Point mutations in a nanobody modelled against the toxin CcdB

The target is the bacterial toxin CcdB: MSQFTLYKNKDKSSAKTYPYFVNVQSDLLDNLNTRLVIPLTPIDLLDKKAPSHLCPTIHIDEGDFVMLTQQMTSVPVKILTDPVNELSTFRNEIIAAIDFLVTGI

The starting binder is a nanobody, numbered sequentially along its chain: QVQLVESGGGSVQAGGSLRLSCAASGKTSSINTMGWFRQAPGKEREGVAALEVGSGRQYYADSVKGRFTVSLDNAKNTVYLQMNSLKPEDTALYYCAATQFGGFLALSEDIYDYWGQGTQVTVSA

A model of the two together, with the target as the first chain:
Amino acid sequence: MSQFTLYKNKDKSSAKTYPYFVNVQSDLLDNLNTRLVIPLTPIDLLDKKAPSHLCPTIHIDEGDFVMLTQQMTSVPVKILTDPVNELSTFRNEIIAAIDFLVTGI
Amino acid sequence: QVQLVESGGGSVQAGGSLRLSCAASGKTSSINTMGWFRQAPGKEREGVAALEVGSGRQYYADSVKGRFTVSLDNAKNTVYLQMNSLKPEDTALYYCAATQFGGFLALSEDIYDYWGQGTQVTVSA
Repeated sequence: MSQFTLYKNKDKSSAKTYPYFVNVQSDLLDNLNTRLVIPLTPIDLLDKKAPSHLCPTIHIDEGDFVMLTQQMTSVPVKILTDPVNELSTFRNEIIAAIDFLVTGI
Repeated sequence: QVQLVESGGGSVQAGGSLRLSCAASGKTSSINTMGWFRQAPGKEREGVAALEVGSGRQYYADSVKGRFTVSLDNAKNTVYLQMNSLKPEDTALYYCAATQFGGFLALSEDIYDYWGQGTQVTVSA
């Protein structure tokens, strides 16, 4: 359940649009029973390009995705059961997107 | 510590409408999202619609978009499901549920802690 772990979305109603989500919560806050996550959507499902700073493109073995930073949400830790990848190599892009969401810079 | 009571189920012919109600009581200040789920015989329970109480954001399964509408009467702690243009495949036991969570997983039963006992909806051809 470490920061930047990518999870498969098991929810059939949303998994077509959001097949994965990433834990962006700091490991220093692992005492909490919730995690802050951001969904990923396949790049080919977008009719229109999202702003690249806010919504970085993630190219991984699972495919090509856009991280929808503005759809960040809290989830219970009990649902973090299907880790499939680590996005630590995208740390700078992910943190910059979150900073942009909060500060506009 | 949250109790949920559904009402409004029944039988209707295809093309008809029904309105389900779910009244919440108890420690309702902890609720962020209320959802409707359904289970047809021999099928897994699936999310139908959900509403985030604070933001008013609504979520719908693809199978019901444009036909079903979720709404909230905050003063009565009651969520409604207006079901229009009903089809035989909408026949199911409909459950109300509540959670402190929400977002893109609002239709995932796994985030819901409180459940009603369900109300039957039957749609005849």

All structures here are computed, and each effect reflects how a model rates the predicted interface, not a measurement.

The first mutant, p.Asn32Arg + p.Glu109Ser, alters the nanobody's CDR1 and CDR3 loops at residues that have no steady contact with CcdB. It ranks better than the starting design and becomes the incumbent, so both mutations are carried forward. Arg32 just reaches the target's Thr73, while Ser109 makes no lasting contact. Arginine's length and hydrogen-bond donors may help it engage that strand residue, but the gain cannot be assigned to either mutation alone.

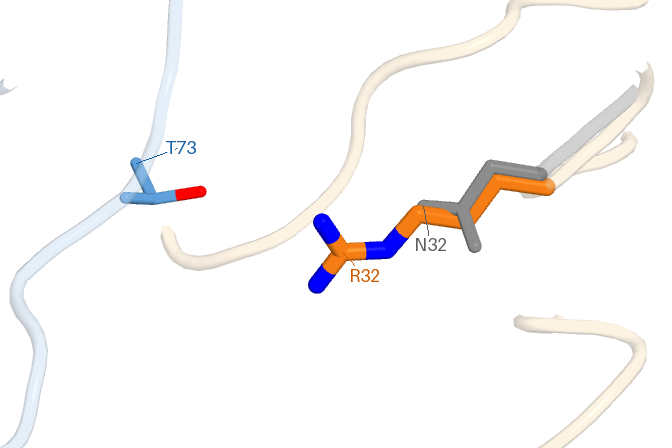
The p.Asn32Arg site beside CcdB Thr73, with the old side chain in gray, the new one in orange and target residues in blue. These views use one predicted model apiece and draw its polar contacts as dashes; only those that persist from model to model count as bonds in the text.

In CDR2, p.Arg57Thr replaces an arginine that makes no consistent contact with the toxin. Predicted binding is essentially unchanged, and the incumbent stays. Threonine does not engage the target either, which probably explains why a shorter, uncharged side chain makes so little difference.

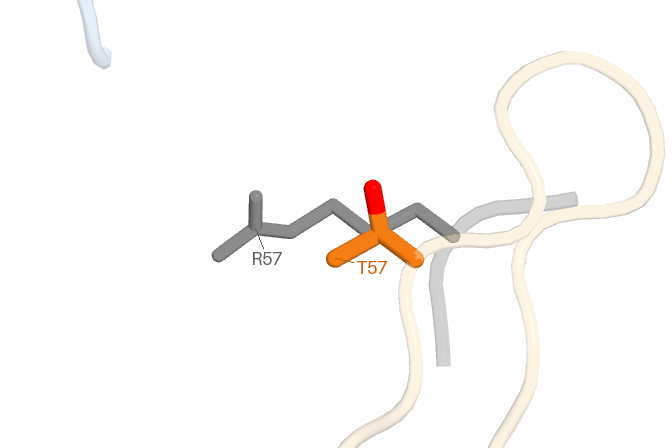
The p.Arg57Thr site, with no target residue near enough to be drawn.

The mutation p.Gly103Ala adds a methyl group in CDR3, where the glycine grazes the target's Thr73. The modelled interaction gets much weaker, and the mutant is discarded. It has no reliably predicted binding pose, so its contacts cannot be read. Glycine fits tight spaces and permits backbone angles that other residues disfavor, and the loop may need either property here.

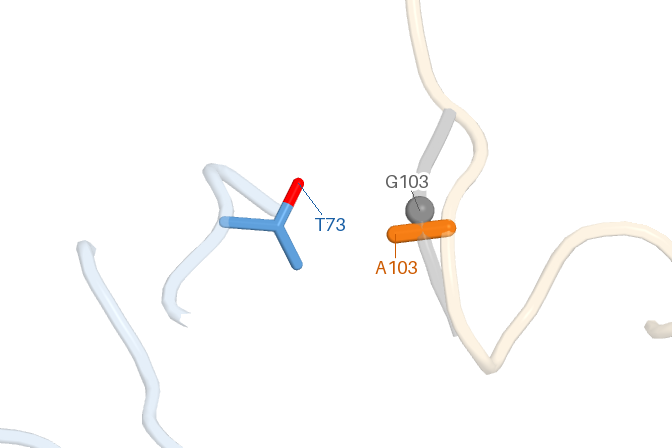
The p.Gly103Ala site and CcdB Thr73.

Next along CDR3, p.Phe104Tyr puts a hydroxyl on a ring that packs against the target's Tyr18, Phe21, Val37, Pro39 and Thr73. This mutant is a far poorer predicted binder than the incumbent, and the model cannot place it on CcdB with confidence. The surroundings of Phe104 are largely nonpolar, so the hydroxyl plausibly lacks either room or a hydrogen-bond partner to compensate for its burial.

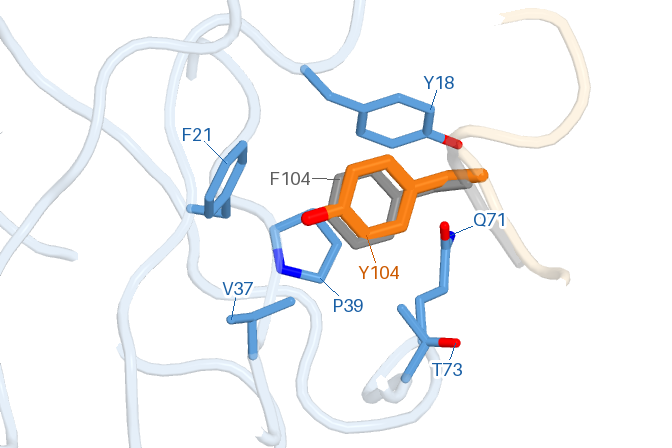
The p.Phe104Tyr site among CcdB Tyr18, Phe21, Val37, Pro39, Gln71 and Thr73.

With p.Asp110Glu, an acidic CDR3 residue lying lightly against the target's Pro76, Lys78 and Ile79 grows by one methylene. The mutant ranks about level with the incumbent and is not adopted. Glu110 keeps those marginal contacts and also brushes the target's Lys10, while a salt bridge from framework Glu44 to the target's Lys12 disappears. These changes may offset each other, or may simply matter little.

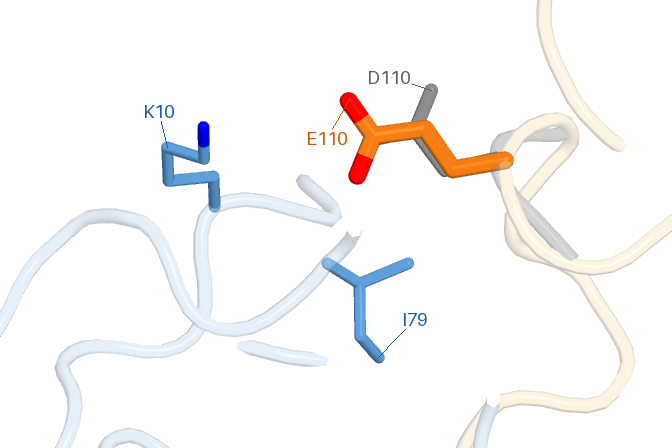
The p.Asp110Glu site with CcdB Lys10 and Ile79.

The mutant p.Phe104Ile substitutes a branched aliphatic side chain for the ring that sits among the target's Tyr18, Phe21, Val37, Pro39 and Thr73. Predicted binding is much weaker, so Phe104 remains. No dependable pose emerges. Isoleucine is hydrophobic but shorter and not flat, and together with the tyrosine result this suggests that the site selects for phenylalanine's shape as well as its nonpolar character.

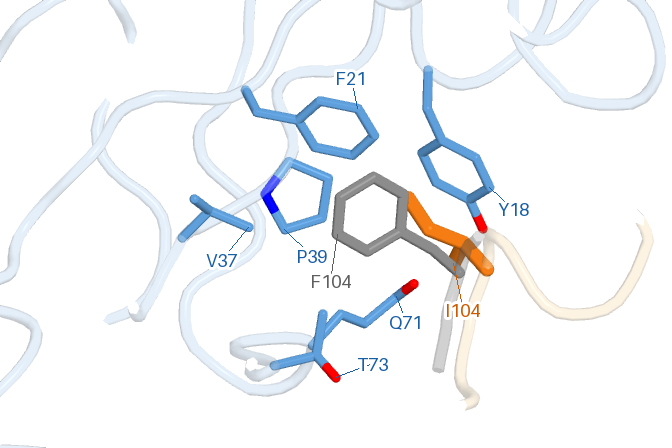
The p.Phe104Ile site among CcdB Tyr18, Phe21, Val37, Pro39, Gln71 and Thr73.

Toward the end of CDR3, p.Asp113Glu lengthens a residue that forms a salt bridge with the target's Lys78 in the starting design but only skims it in the incumbent. The mutant is predicted to bind more tightly and takes over as the incumbent. Glu113 has no steady contact with CcdB, and the nanobody's Ile111 stops packing against the target's Ile79. The contacts do not explain the gain, although it suggests that pairing with Lys78 from this position is dispensable.

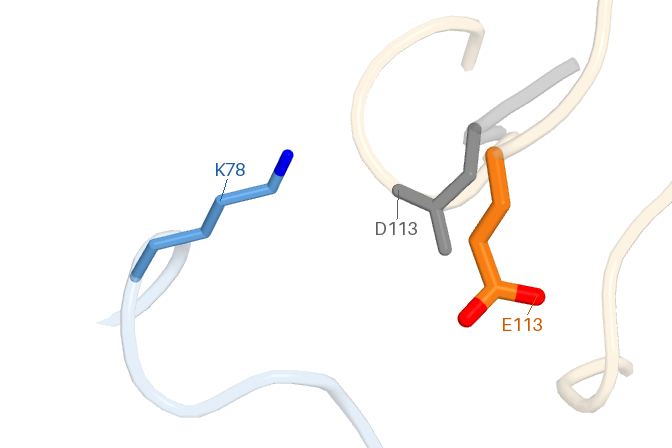
The p.Asp113Glu site and CcdB Lys78.

The mutation p.Phe101Val shrinks a CDR3 residue whose ring rests on the target's strand residues Thr34, Ser74, Val75 and Pro76. It ranks far worse, and the incumbent is retained. Val101 packs only against Ser74. The nanobody's Gly102 gains a backbone hydrogen bond to the target's Thr73, while Arg32 loses the hydrogen bond it makes to that threonine in the incumbent. Valine is probably too small to cover the surface that the ring spans.

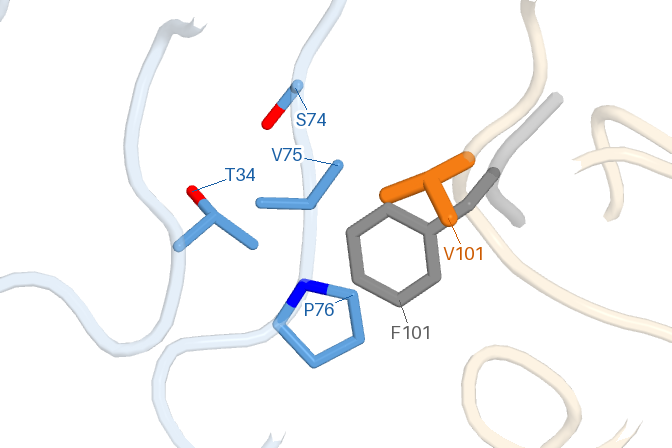
The p.Phe101Val site with CcdB Thr34, Ser74, Val75 and Pro76.

In p.Ile111Asn, a polar amide replaces the CDR3 isoleucine that packs against the target's Pro76. The modelled interaction weakens sharply, and isoleucine is kept. Asn111 lies only loosely against Val75, Pro76 and Ile79 of CcdB. Elsewhere, the nanobody's Leu105 and Asp110 come to pack on Ile79, Asp110 gains a backbone hydrogen bond to the target's Lys78, and Arg32 loses its bond to Thr73. The added contacts apparently cannot make up for putting a polar group against a hydrophobic patch.

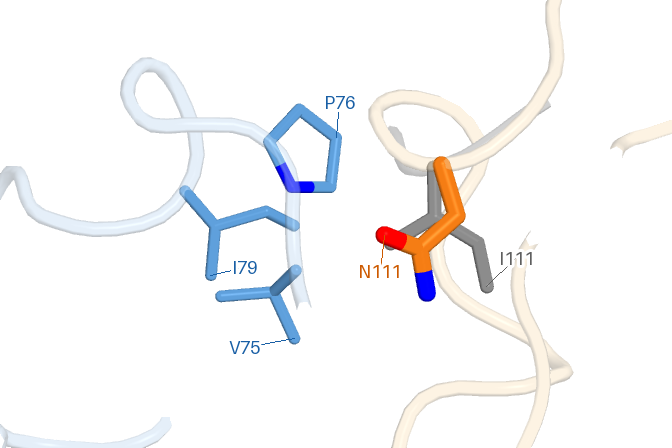
The p.Ile111Asn site with CcdB Val75, Pro76 and Ile79.

The mutant p.Ser108Tyr introduces a large aromatic side chain in CDR3, where the serine packs against Asp11 in a loop of the target. Predicted binding is stronger, making this the new incumbent. Tyr108 retains the Asp11 contact and extends to the target's Lys10 and Ile79, and the nanobody's Ile111 again packs against Ile79. The ring seems to bridge the toxin's loop and helix, offering a broad face to the aliphatic part of the lysine and to the isoleucine.

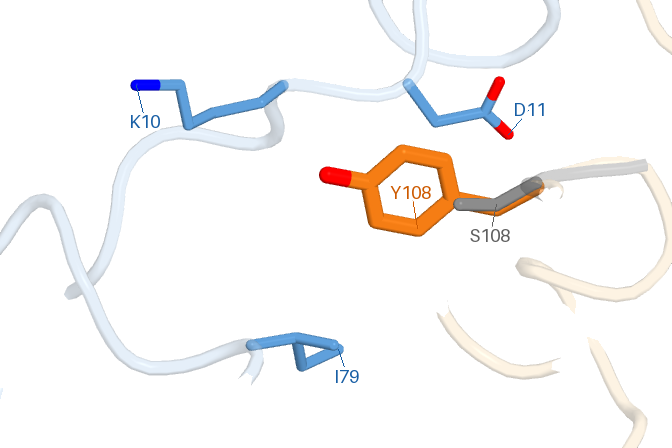
The p.Ser108Tyr site with CcdB Lys10, Asp11 and Ile79.

Adjacent CDR3 residues change together in p.Phe101Met + p.Gly102Leu. The phenylalanine covers the target's Thr34, Ser74, Val75 and Pro76, and the glycine has only a glancing contact with Thr73. The double mutant is predicted to bind far more weakly, and neither mutation is kept. Met101 misses Val75 but holds the other contacts, Leu102 makes a backbone hydrogen bond to Thr73, and the nanobody's Ile111 no longer packs against Ile79. A flexible methionine may replace the ring poorly, or leucine may strain the loop; the two effects cannot be separated.

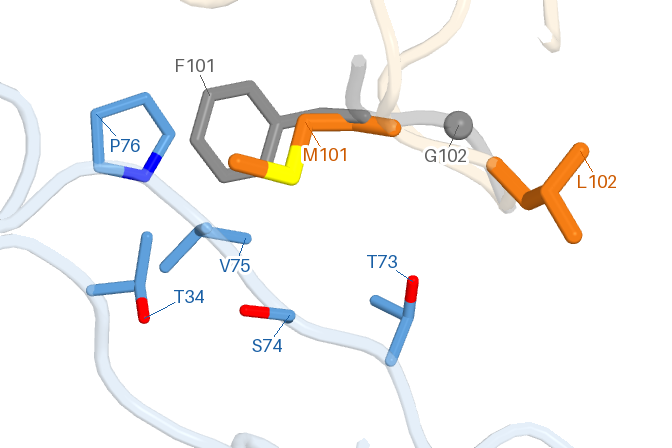
The p.Phe101Met + p.Gly102Leu sites with CcdB Thr34, Thr73, Ser74, Val75 and Pro76.

The mutation p.Asp110Glu now recurs on the incumbent carrying Tyr108 and Glu113, in which Asp110 still grazes the target's Pro76, Lys78 and Ile79. The ranking hardly moves, and aspartate stays. Glu110 makes the same light contacts. Similar results in both backgrounds suggest a peripheral position at which the length of the acidic side chain is unimportant.

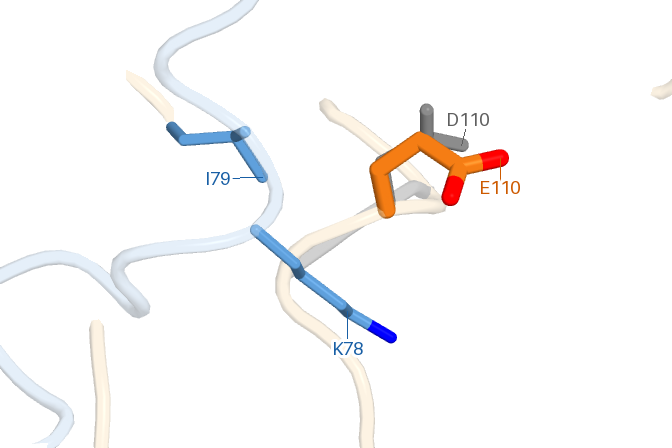
The p.Asp110Glu site with CcdB Lys78 and Ile79.

The mutant p.Leu105Ala + p.Ile111Ala trims two hydrophobic CDR3 side chains. Leu105 lightly touches the target's Asn9, Asp11, Ser14, Phe21, Val75 and Ile79, while Ile111 packs against Pro76 and Ile79. The result is a much poorer predicted binder, which is set aside. Its pose is too uncertain to interpret, but the alanines would likely leave gaps around Ile79. Although the asparagine mutant already points to the importance of Ile111, the contribution of Leu105 remains unresolved.

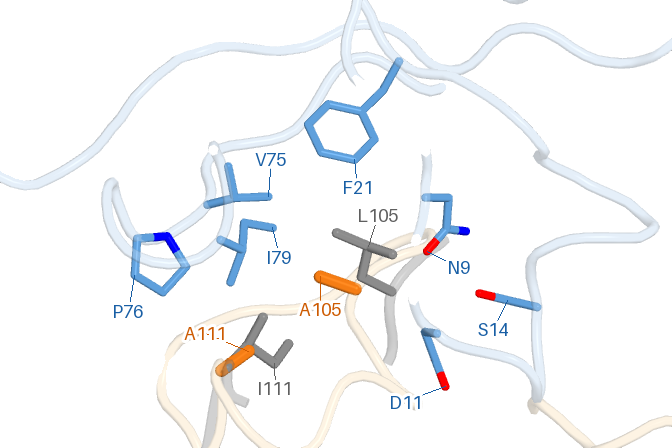
The p.Leu105Ala + p.Ile111Ala sites with CcdB Asn9, Asp11, Ser14, Phe21, Val75, Pro76 and Ile79.

With p.Tyr108Lys, a flexible, positively charged side chain replaces the CDR3 ring that packs against the target's Lys10, Asp11 and Ile79. The mutant ranks far below the incumbent, which keeps its tyrosine. Lys108 still packs against Asp11 and Ile79, but it loses Lys10 and forms no salt bridge with the aspartate. Since serine also lacks the Lys10 contact, lost packing may be only part of the reason, with repulsion from that lysine adding to the cost.

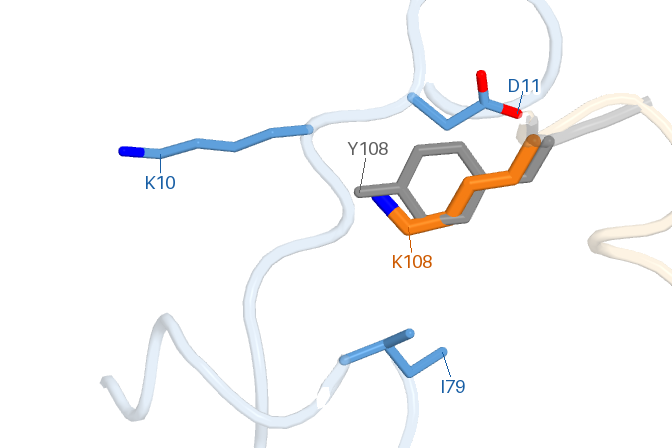
The p.Tyr108Lys site with CcdB Lys10, Asp11 and Ile79.

The combination p.Phe101Trp + p.Tyr108Phe enlarges the ring lying on the target's Thr34, Ser74, Val75 and Pro76, and removes the hydroxyl from the ring against Lys10, Asp11 and Ile79. The modelled interaction becomes much weaker, so the incumbent stands. Phe108 preserves the tyrosine's contacts, whereas Trp101 loses Val75, as valine and methionine do. That pattern hints at a poor fit for the bulkier indole, but a role for the missing hydroxyl cannot be excluded.

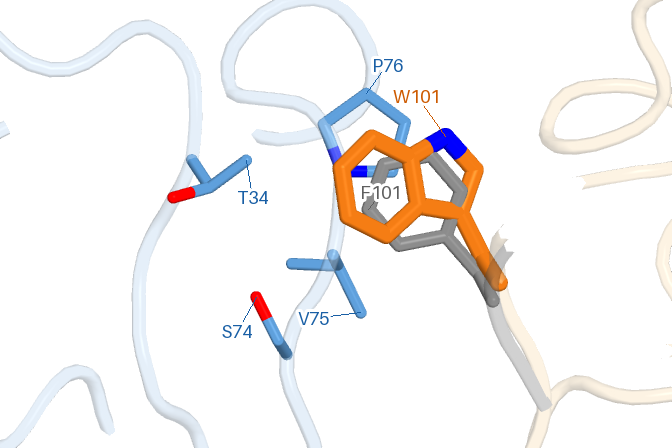
The p.Phe101Trp site of the double mutant, with CcdB Thr34, Ser74, Val75 and Pro76.

In CDR2, p.Gln58Thr exchanges a glutamine that has no steady contact with the toxin. Predicted binding is much the same, and the mutation is not carried forward. Thr58 also stays clear of CcdB, consistent with this part of CDR2 lying outside the interface.

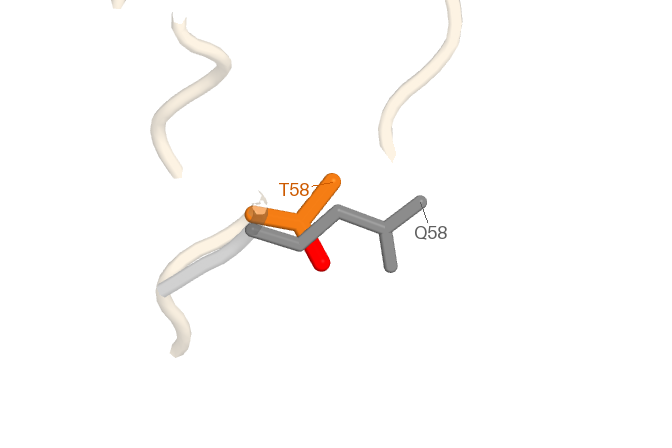
The p.Gln58Thr site, with no target residue near enough to be drawn.

The best design overall is therefore p.Asn32Arg + p.Ser108Tyr + p.Glu109Ser + p.Asp113Glu, which ranks far better than the starting nanobody and has a confidently predicted interface.

Its sequence is: QVQLVESGGGSVQAGGSLRLSCAASGKTSSIRTMGWFRQAPGKEREGVAALEVGSGRQYYADSVKGRFTVSLDNAKNTVYLQMNSLKPEDTALYYCAATQFGGFLALYSDIYEYWGQGTQVTVSA

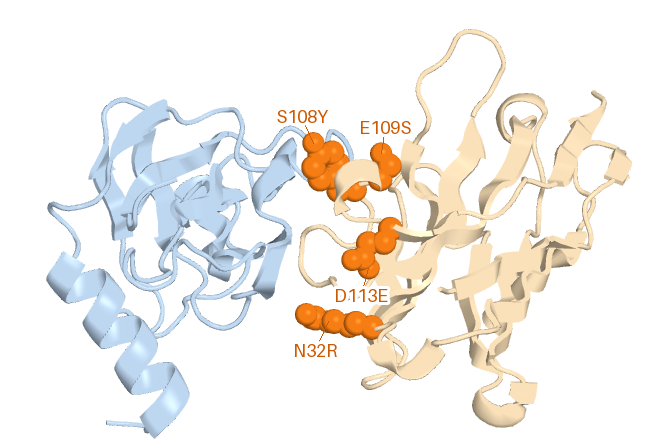
The final complex, with CcdB in pale blue, the nanobody in pale orange and the side chains that differ from the start as orange spheres.

Against CcdB, the predictions favor an interface carried mainly by aromatic and hydrophobic residues of CDR3. They favor phenylalanine at binder position 104, among the target's Tyr18, Phe21, Val37, Pro39 and Thr73, and at 101, across Thr34, Ser74, Val75 and Pro76. Position 111 is best served by a hydrophobic side chain such as isoleucine against Pro76 and Ile79, position 108 by a tyrosine spanning Lys10, Asp11 and Ile79, and position 103 by glycine. In the final model, the binder's Leu107 also packs against Ser13 and its Arg32 hydrogen-bonds to Thr73, but neither is tested in isolation. Glutamate is preferred to aspartate at 113, for reasons the contacts do not reveal.

The predictions argue against even modest departures at 103 and 104, valine at 101, a polar amide at 111, lysine at 108, and trimming Leu105 and Ile111 together. Methionine and tryptophan at 101 are also suspect, though each appears only alongside another mutation. Positions 57, 58 and 110 accept the substitutions tried with no predicted benefit. Overall, the modelled complexes favor close-fitting nonpolar packing on the toxin's strands and around Ile79, and extra backbone hydrogen bonds do not appear to compensate when that packing is disturbed.